# Edits to a nanobody designed against HypA

The target is the hydrogenase maturation factor HypA from Bacillota.

Target sequence: MHELAIMQSVVNVCEREAKSRGFRRVESITLSVGAVSGIVPECLYDFFPTAAKGSVAEGARLVTHTIPASIDCPDCGYSGEISGTECPRCGGWGYKLRQGREFYIESLEVE

Starting nanobody, numbered sequentially along the chain: QVQLVESGGGLVQAGGSLRLSCAASGSVDNIIAMGWYRQAPGKQRELVAAIFDSGLEEYADSVKGRFTISRDNAKNTVYLQMNSLKPGDTAVYYCNLERLRAFDLEDYWGQGTQVTVSS

In silico complex, binder last:
Amino acid sequence: MHELAIMQSVVNVCEREAKSRGFRRVESITLSVGAVSGIVPECLYDFFPTAAKGSVAEGARLVTHTIPASIDCPDCGYSGEISGTECPRCGGWGYKLRQGREFYIESLEVE
Amino acid sequence: QVQLVESGGGLVQAGGSLRLSCAASGSVDNIIAMGWYRQAPGKQRELVAAIFDSGLEEYADSVKGRFTISRDNAKNTVYLQMNSLKPGDTAVYYCNLERLRAFDLEDYWGQGTQVTVSS
Repeated sequence: MHELAIMQSVVNVCEREAKSRGFRRVESITLSVGAVSGIVPECLYDFFPTAAKGSVAEGARLVTHTIPASIDCPDCGYSGEISGTECPRCGGWGYKLRQGREFYIESLEVE
Repeated sequence: QVQLVESGGGLVQAGGSLRLSCAASGSVDNIIAMGWYRQAPGKQRELVAAIFDSGLEEYADSVKGRFTISRDNAKNTVYLQMNSLKPGDTAVYYCNLERLRAFDLEDYWGQGTQVTVSS
């Protein structure tokens, strides 16, 4: 449900951009999706055809790029990616998430 | 900017009811969803209920049939009617608003309101 609503909003952006810039069709949509955003790319692919039906984005190719989760750890100075729940250098939990929760439209390819 | 103002929390006996409300103010456009999350001590924040711009509603399994989410679009206000409350519903309840503005997804959170259910 959440991913369908996201894809409906992405299509709405495509429709607004089409009116503003004068294109008639979107050929592809590239999204950047944070690894810890809670957004599941597989669900985006599943819901996109439904969301895009009858719009300028119908039939467009959907591409997702993963934004890896990364941290700044003040305890030991580590700055880099994380795949588990603790700082890979010191094992601490007090780090700050630098990226990985984002979601944005990276680009549109249009006709 | 969007600000979220919650109200309606408090102390209630098990089996009782509360109604939470959350008013969104500021430049409120391009909403995907508004909803409620909760966090009990020592637990992760979890979705309770969401209402999407389409009007579709989503509920956590633990609250289905007891909680009802609704929205007043004219006031940009979301409500959570909580019936048949259980001690396990005790938590801080947070209002959330999600929107896709321009090309970016944005989340806004309220400060939270305490709900305490006594046995």

All structures and outcomes described here are computational predictions, and none is an experimental measurement.

## Step 1. Binder positions 32 and 105

The binder is altered by p.Ile32Thr in CDR1 and p.Leu105Tyr in CDR3, and its predicted grip on the target loosens sharply. In the starting design, Ile32 rests against target helix residues Ala5, Ile6 and Ser9, while Leu105 touches target Phe103 and shares a backbone hydrogen bond with it. The variant has no reliable modelled placement. Added polarity or bulk could be responsible, and the starting design remains the current lead.

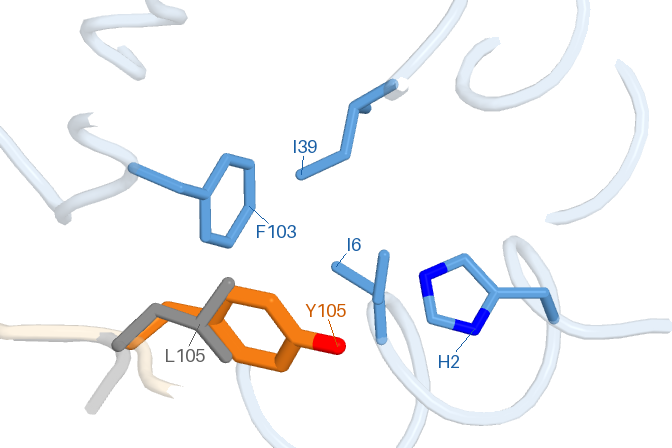
Binder p.Leu105Tyr near target His2, Ile6, Ile39 and Phe103, with the old side chain gray, the new one orange and target residues blue. The close-ups each come from a single predicted structure, whose polar contacts are dashed; the text follows the consensus of the predictions, so the two can differ.

## Step 2. Binder positions 100 and 104

Here p.Leu100Tyr and p.Asp104Tyr, both in CDR3, greatly lower predicted binding. Binder Leu100 lies against target Ser9, Val10 and Val13, a largely nonpolar helix surface, whereas Asp104 only grazes target Phe103 and Tyr104. No convincing complex emerges, and neither tyrosine can be singled out. Both are discarded.

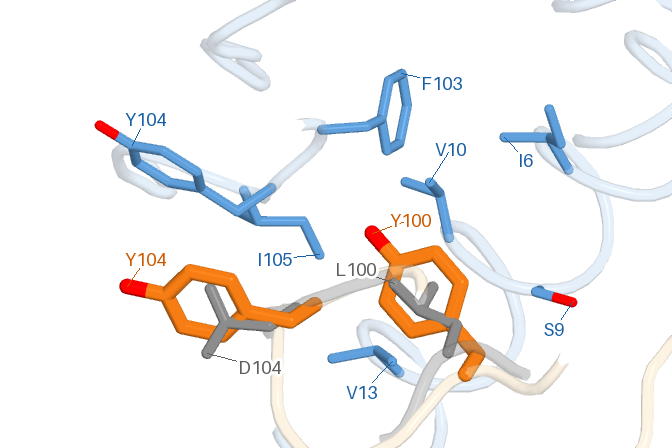
Binder p.Leu100Tyr and p.Asp104Tyr with target Ile6, Ser9, Val10, Val13 and Phe103 to Ile105.

## Step 3. Binder position 104

Judged against the current lead, p.Asp104Arg confers much improved predicted binding. Where aspartate merely brushes the target strand, arginine lies against target Tyr104. Its long side chain and flat, charged tip plausibly suit the aromatic ring, and removing a negative charge near target Glu102 may also help. The variant becomes the current lead.

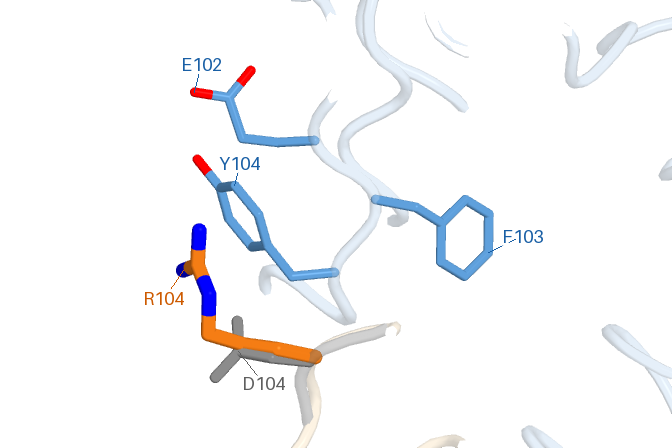
Binder p.Asp104Arg with target Glu102, Phe103 and Tyr104.

## Step 4. Binder position 32

Predicted binding strength for the p.Ile32Val variant seems level with that of the current lead. Valine, one carbon smaller, keeps target Ala5 and Ile6 but no longer reaches Ser9, a contact that appears dispensable. With no clear gain, Ile32 stays.

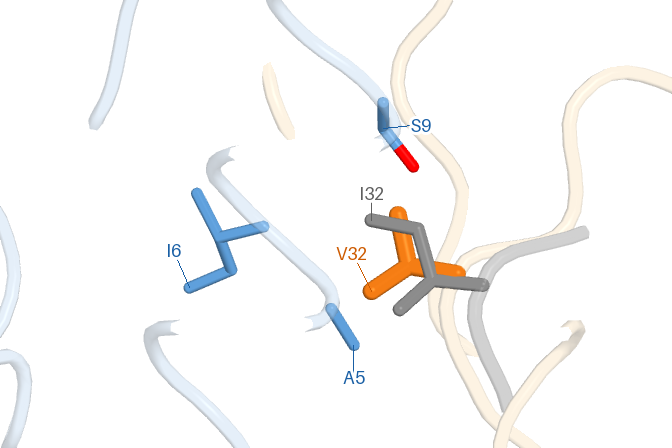
Binder p.Ile32Val with target Ala5, Ile6 and Ser9.

## Step 5. Binder positions 28 and 99

The pair p.Val28Ile and p.Arg99Leu is predicted to be neutral for binding. Neither position holds a stable target contact before or after. Nearby, binder Asn30 gives up its hydrogen bond to target Arg16 and settles against Ser9, bonding to its backbone, while binder Asp29 forms a salt bridge with Arg16. These shifts may cancel out, and the current lead is unchanged.

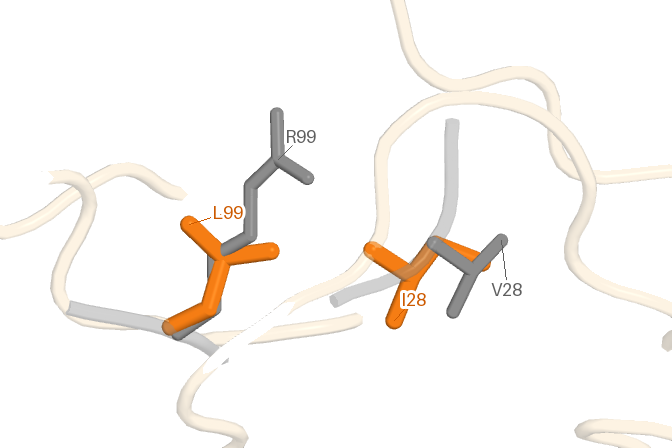
Binder p.Val28Ile and p.Arg99Leu, with no target residue close enough to draw.

## Step 6. Binder position 103

With p.Phe103Lys, the variant underperforms the current lead in the predictions. The binder's phenylalanine covers target Val13, Glu17 and Ile105. Lysine keeps the last two and the backbone hydrogen bond to Ile105, but loses Val13; the bond from binder Asn30 to target Arg16 also disappears. A broad ring probably fills this space between helix and strand better than a slender chain, and phenylalanine is retained.

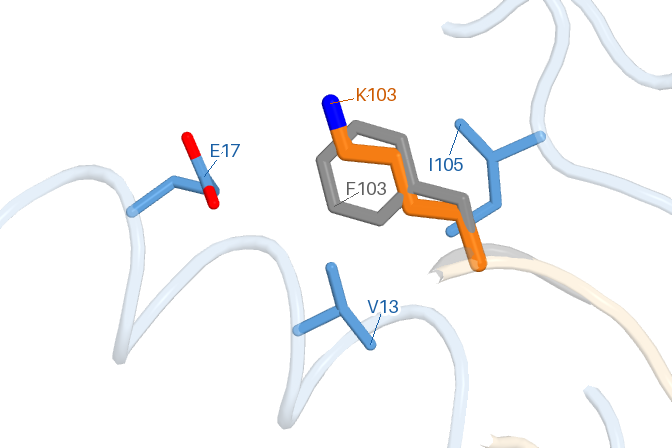
Binder p.Phe103Lys with target Val13, Glu17 and Ile105.

## Step 7. Binder positions 32 and 100

The binder receives p.Ile32Met and p.Leu100Tyr, and its modelled grip becomes far weaker. Both original residues sit against the target helix, together spanning Ala5 to Val13, and the variant cannot be placed reliably. Tyr100 is common to this step and step 2, which casts suspicion on it without isolating it. Neither edit is kept.

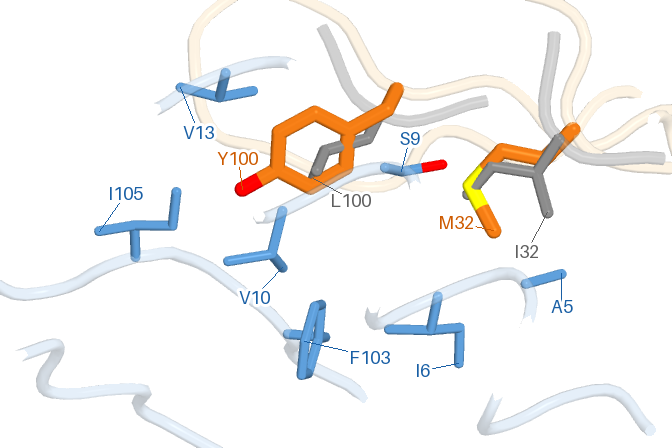
Binder p.Leu100Tyr and p.Ile32Met with target Ala5, Ile6, Ser9, Val10, Val13, Phe103 and Ile105.

## Step 8. Binder position 100

Here p.Leu100Gln alone lowers predicted binding steeply, leaving no dependable bound arrangement. Glutamine is near leucine in size but would bring a polar amide to target Val10 and Val13, whose side chains offer no hydrogen-bonding partner. The likely requirement is a nonpolar residue, and Leu100 stays.

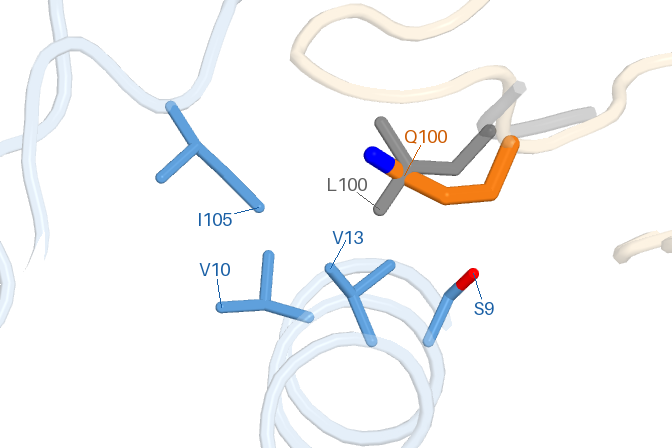
Binder p.Leu100Gln laid onto the earlier design's pose, with target Ser9, Val10, Val13 and Ile105.

## Step 9. Binder position 52

Relative to the current lead, p.Phe52Gly in CDR2 confers greatly diminished predicted binding. The phenylalanine ring covers target Met1, His2 and Ala5 at the start of the helix. Glycine has no side chain and maintains none of these contacts, which probably accounts for the loss. The edit is dropped.

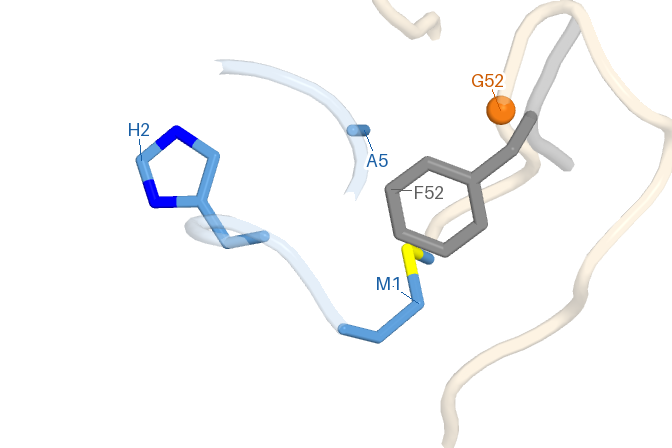
Binder p.Phe52Gly with target Met1, His2 and Ala5.

## Step 10. Binder positions 53 and 58

Computed binding strength for the variant carrying p.Asp53Ser and p.Glu58Asn seems lower than for the current lead. Binder Glu58 hydrogen-bonds to the backbone of target Met1, a link the shorter asparagine loses. Ser53 gains only glancing contact with target Ala5 and Gln8. Binder Asp29 again pairs with target Arg16 as Asn30 switches its bonding to Ser9. The lost Met1 bond is a plausible but unisolated cause, and neither edit is kept.

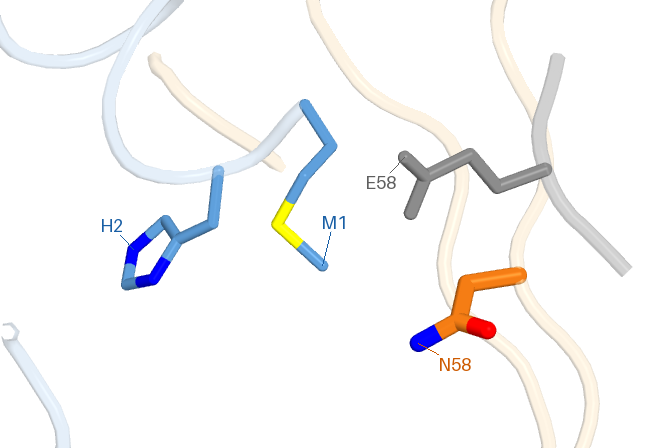
Binder p.Glu58Asn with target Met1 and His2.

## Step 11. Binder positions 56 and 100

The combination of p.Leu56Ile and p.Leu100His is predicted to be a heavy loss for binding, and yields no credible complex. Binder Leu56 only skims target Met1, so the polar histidine facing the target's valines is the likelier culprit, in keeping with step 8. The current lead stands.

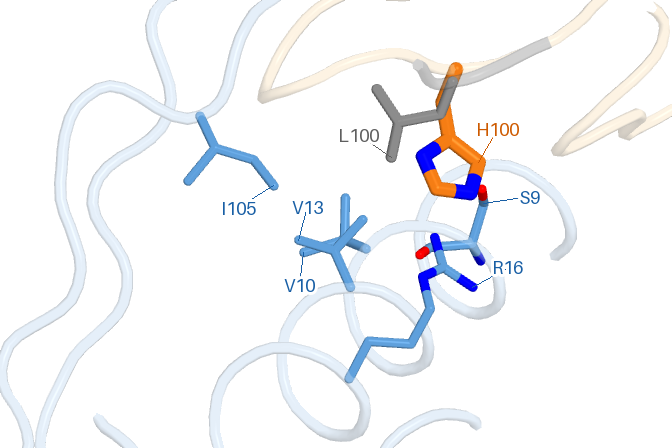
Binder p.Leu100His laid onto the earlier design's pose, with target Ser9, Val10, Val13, Arg16 and Ile105.

## Step 12. Binder position 32

With p.Ile32Leu, the predicted standing falls below that of the current lead. Leucine keeps target Ala5 and Ile6 and loses Ser9, but so does the tolerated valine. Here, however, binder Phe52 also loses target Met1. Branching at the first side-chain carbon, shared by isoleucine and valine, may give a better nonpolar fit. Ile32 is retained.

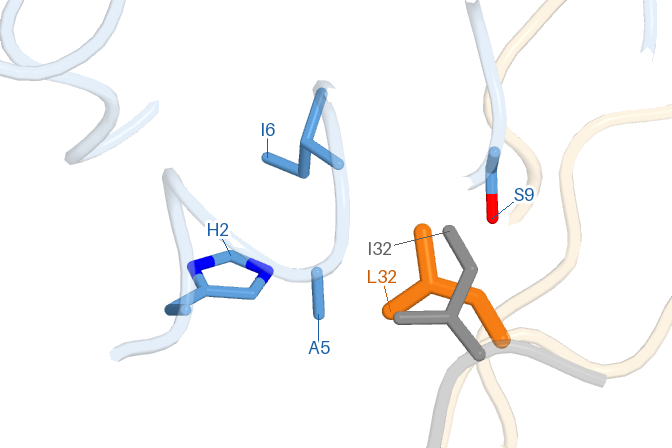
Binder p.Ile32Leu with target His2, Ala5, Ile6 and Ser9.

## Step 13. Binder positions 100 and 103

The binder is altered by p.Leu100Phe and p.Phe103Leu, and its predicted grip loosens. Phe100 keeps leucine's helix contacts and adds target Phe103 and Ile105. Leu103 preserves contact and backbone bonding with target Ile105 but loses Val13 and Glu17. Binder Asn30 and Phe52 also lose target Arg16 and Met1, respectively. Moving the ring to position 100 apparently does not compensate, and the pair is discarded.

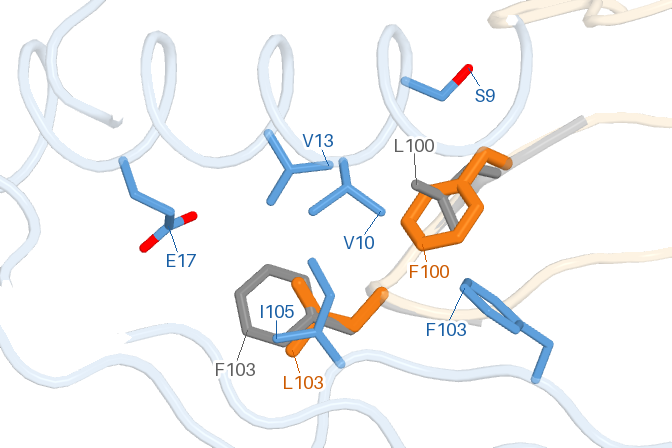
Binder p.Leu100Phe and p.Phe103Leu with target Ser9, Val10, Val13, Glu17, Phe103 and Ile105.

## Step 14. Binder positions 98 and 105

Here p.Glu98Gln and p.Leu105Tyr markedly lower predicted binding, and the binder's placement becomes uncertain. Binder Glu98 touches and hydrogen-bonds to target His2, and a neutral amide may be a poorer partner. Alternatively, Tyr105, also present in step 1, may crowd the backbone pairing with target Phe103. The causes cannot be separated, and neither edit is carried forward.

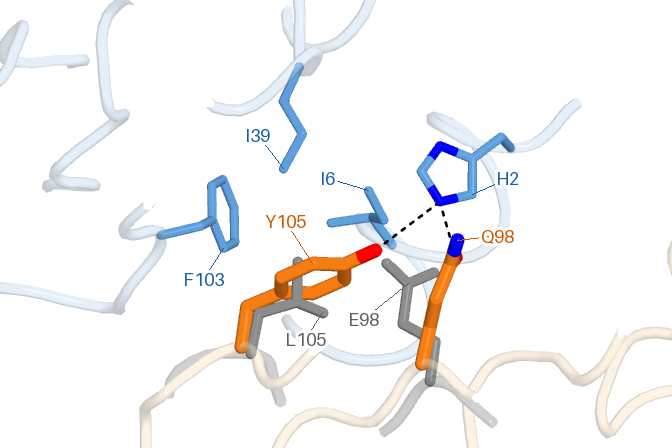
Binder p.Leu105Tyr and p.Glu98Gln with target His2, Ile6, Ile39 and Phe103.

## Step 15. Binder positions 58 and 100

Judged against the current lead, p.Glu58Met with p.Leu100Asn confers much diminished predicted binding. No trustworthy complex is obtained. Methionine cannot reproduce glutamate's hydrogen bond to target Met1, and asparagine would put another amide against the target's valines. Either could contribute, and both are set aside.

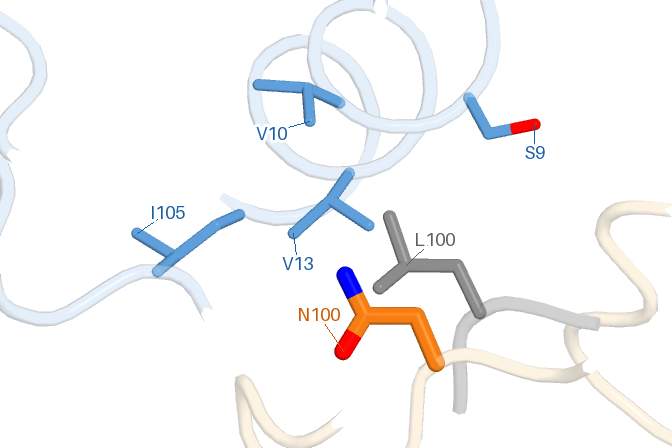
Binder p.Leu100Asn with target Ser9, Val10, Val13 and Ile105.

## Step 16. Binder position 104

Predicted binding strength for the p.Arg104Ser variant seems lower than for the current lead. Like the original aspartate, serine makes only faint contact with target Phe103 and Tyr104, and binder Phe52 loses target Met1. This suggests that arginine contributes more than the removal of a negative charge, probably through its reach to Tyr104. Arg104 stays.

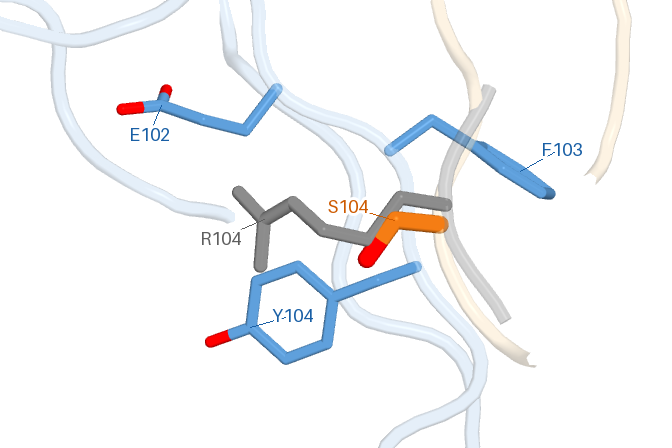
Binder p.Arg104Ser with target Glu102, Phe103 and Tyr104.

## Step 17. Binder positions 33 and 107

The pair p.Ala33Val and p.Asp107Arg is a predicted gain for binding. Neither original residue has a lasting target contact. Val33 now grazes target His2, while Arg107 hydrogen-bonds to the backbone of target loop residues Ser37 and Arg101. Arginine's length and hydrogen-bond donors suit exposed carbonyls, making it the likelier contributor, although it is not tested alone. Both edits enter the current lead.

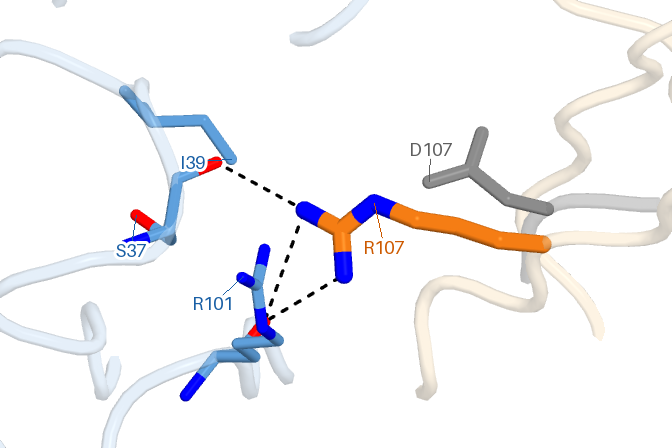
Binder p.Asp107Arg with target Ser37, Ile39 and Arg101.

## Step 18. Binder position 30

With p.Asn30Asp in CDR1, the variant roughly matches the current lead in the predictions. A light touch on target Arg16 becomes a salt bridge, and binder Leu100 gains contact with target Phe103. The new contacts bring no evident benefit, perhaps because water competes for the charged groups. Asn30 is kept.

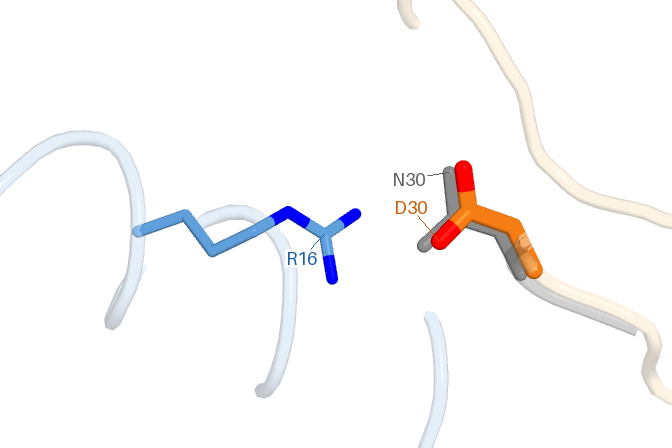
Binder p.Asn30Asp with target Arg16.

## Step 19. Binder positions 99 and 100

The binder is altered by p.Arg99Leu and p.Leu100Met, and its predicted grip tightens. Position 99 still has no stable target contact. Met100 keeps target Ser9 and trades Val10 and Val13 for target Phe103, whose ring may suit its flexible, sulfur-containing chain. Leu99 appears in the neutral pair of step 5, which points toward methionine, but neither edit is isolated. Both are carried forward.

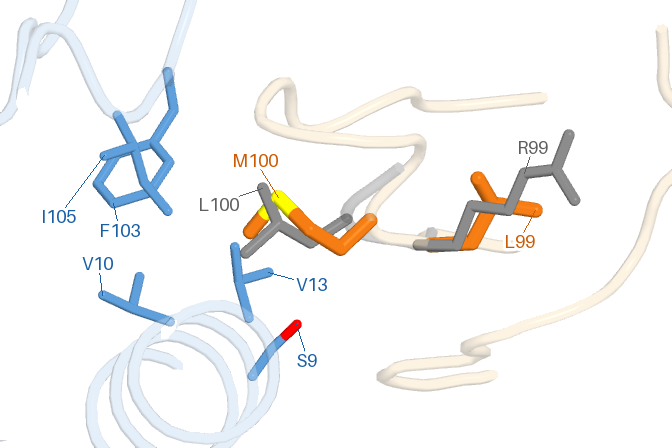
Binder p.Leu100Met and p.Arg99Leu with target Ser9, Val10, Val13, Phe103 and Ile105.

## The final design and what HypA favors

The best design overall carries p.Ala33Val, p.Arg99Leu, p.Leu100Met, p.Asp104Arg and p.Asp107Arg. It is predicted to bind far better than the starting nanobody, with a confidently modelled interface.

Final sequence: QVQLVESGGGLVQAGGSLRLSCAASGSVDNIIVMGWYRQAPGKQRELVAAIFDSGLEEYADSVKGRFTISRDNAKNTVYLQMNSLKPGDTAVYYCNLELMRAFRLERYWGQGTQVTVSS

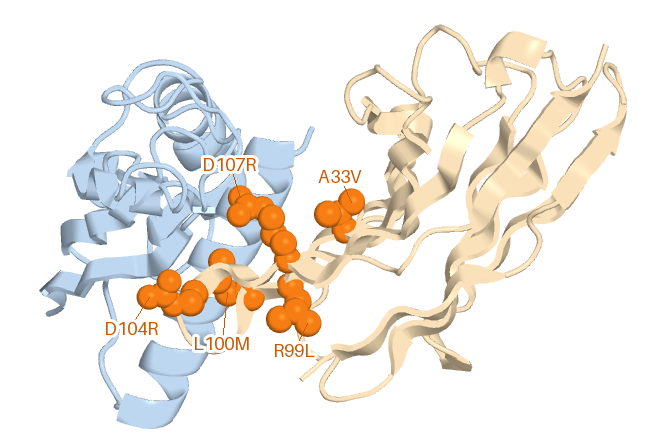
The final complex, with the target pale blue, the binder pale orange and side chains that differ from the start as orange spheres.

Along the target's N-terminal helix, the predictions favor nonpolar binder side chains: phenylalanine at 52 over Met1, His2 and Ala5, isoleucine or valine at 32, and methionine or leucine at 100. Binder Phe103 bridges target Val13 and Glu17 to strand residue Ile105. Binder residues 103 and 105 pair through their backbones with target Ile105 and Phe103, respectively.

Around this core, the predictions favor arginine at binder 104 against target Tyr104 and probably at 107 beside the target loops. Binder Glu98, bonded to target His2, and Leu105 are best retained, although their replacements are tested only in combination. Binder Asn30 bonds to target Arg16, and a salt bridge there adds no clear advantage.

The predictions disfavor polar residues at binder 100, loss of the ring at 52 or 103, leucine at 32 and a short side chain at 104. They also suggest caution with tyrosine at 105 and with replacing Glu58.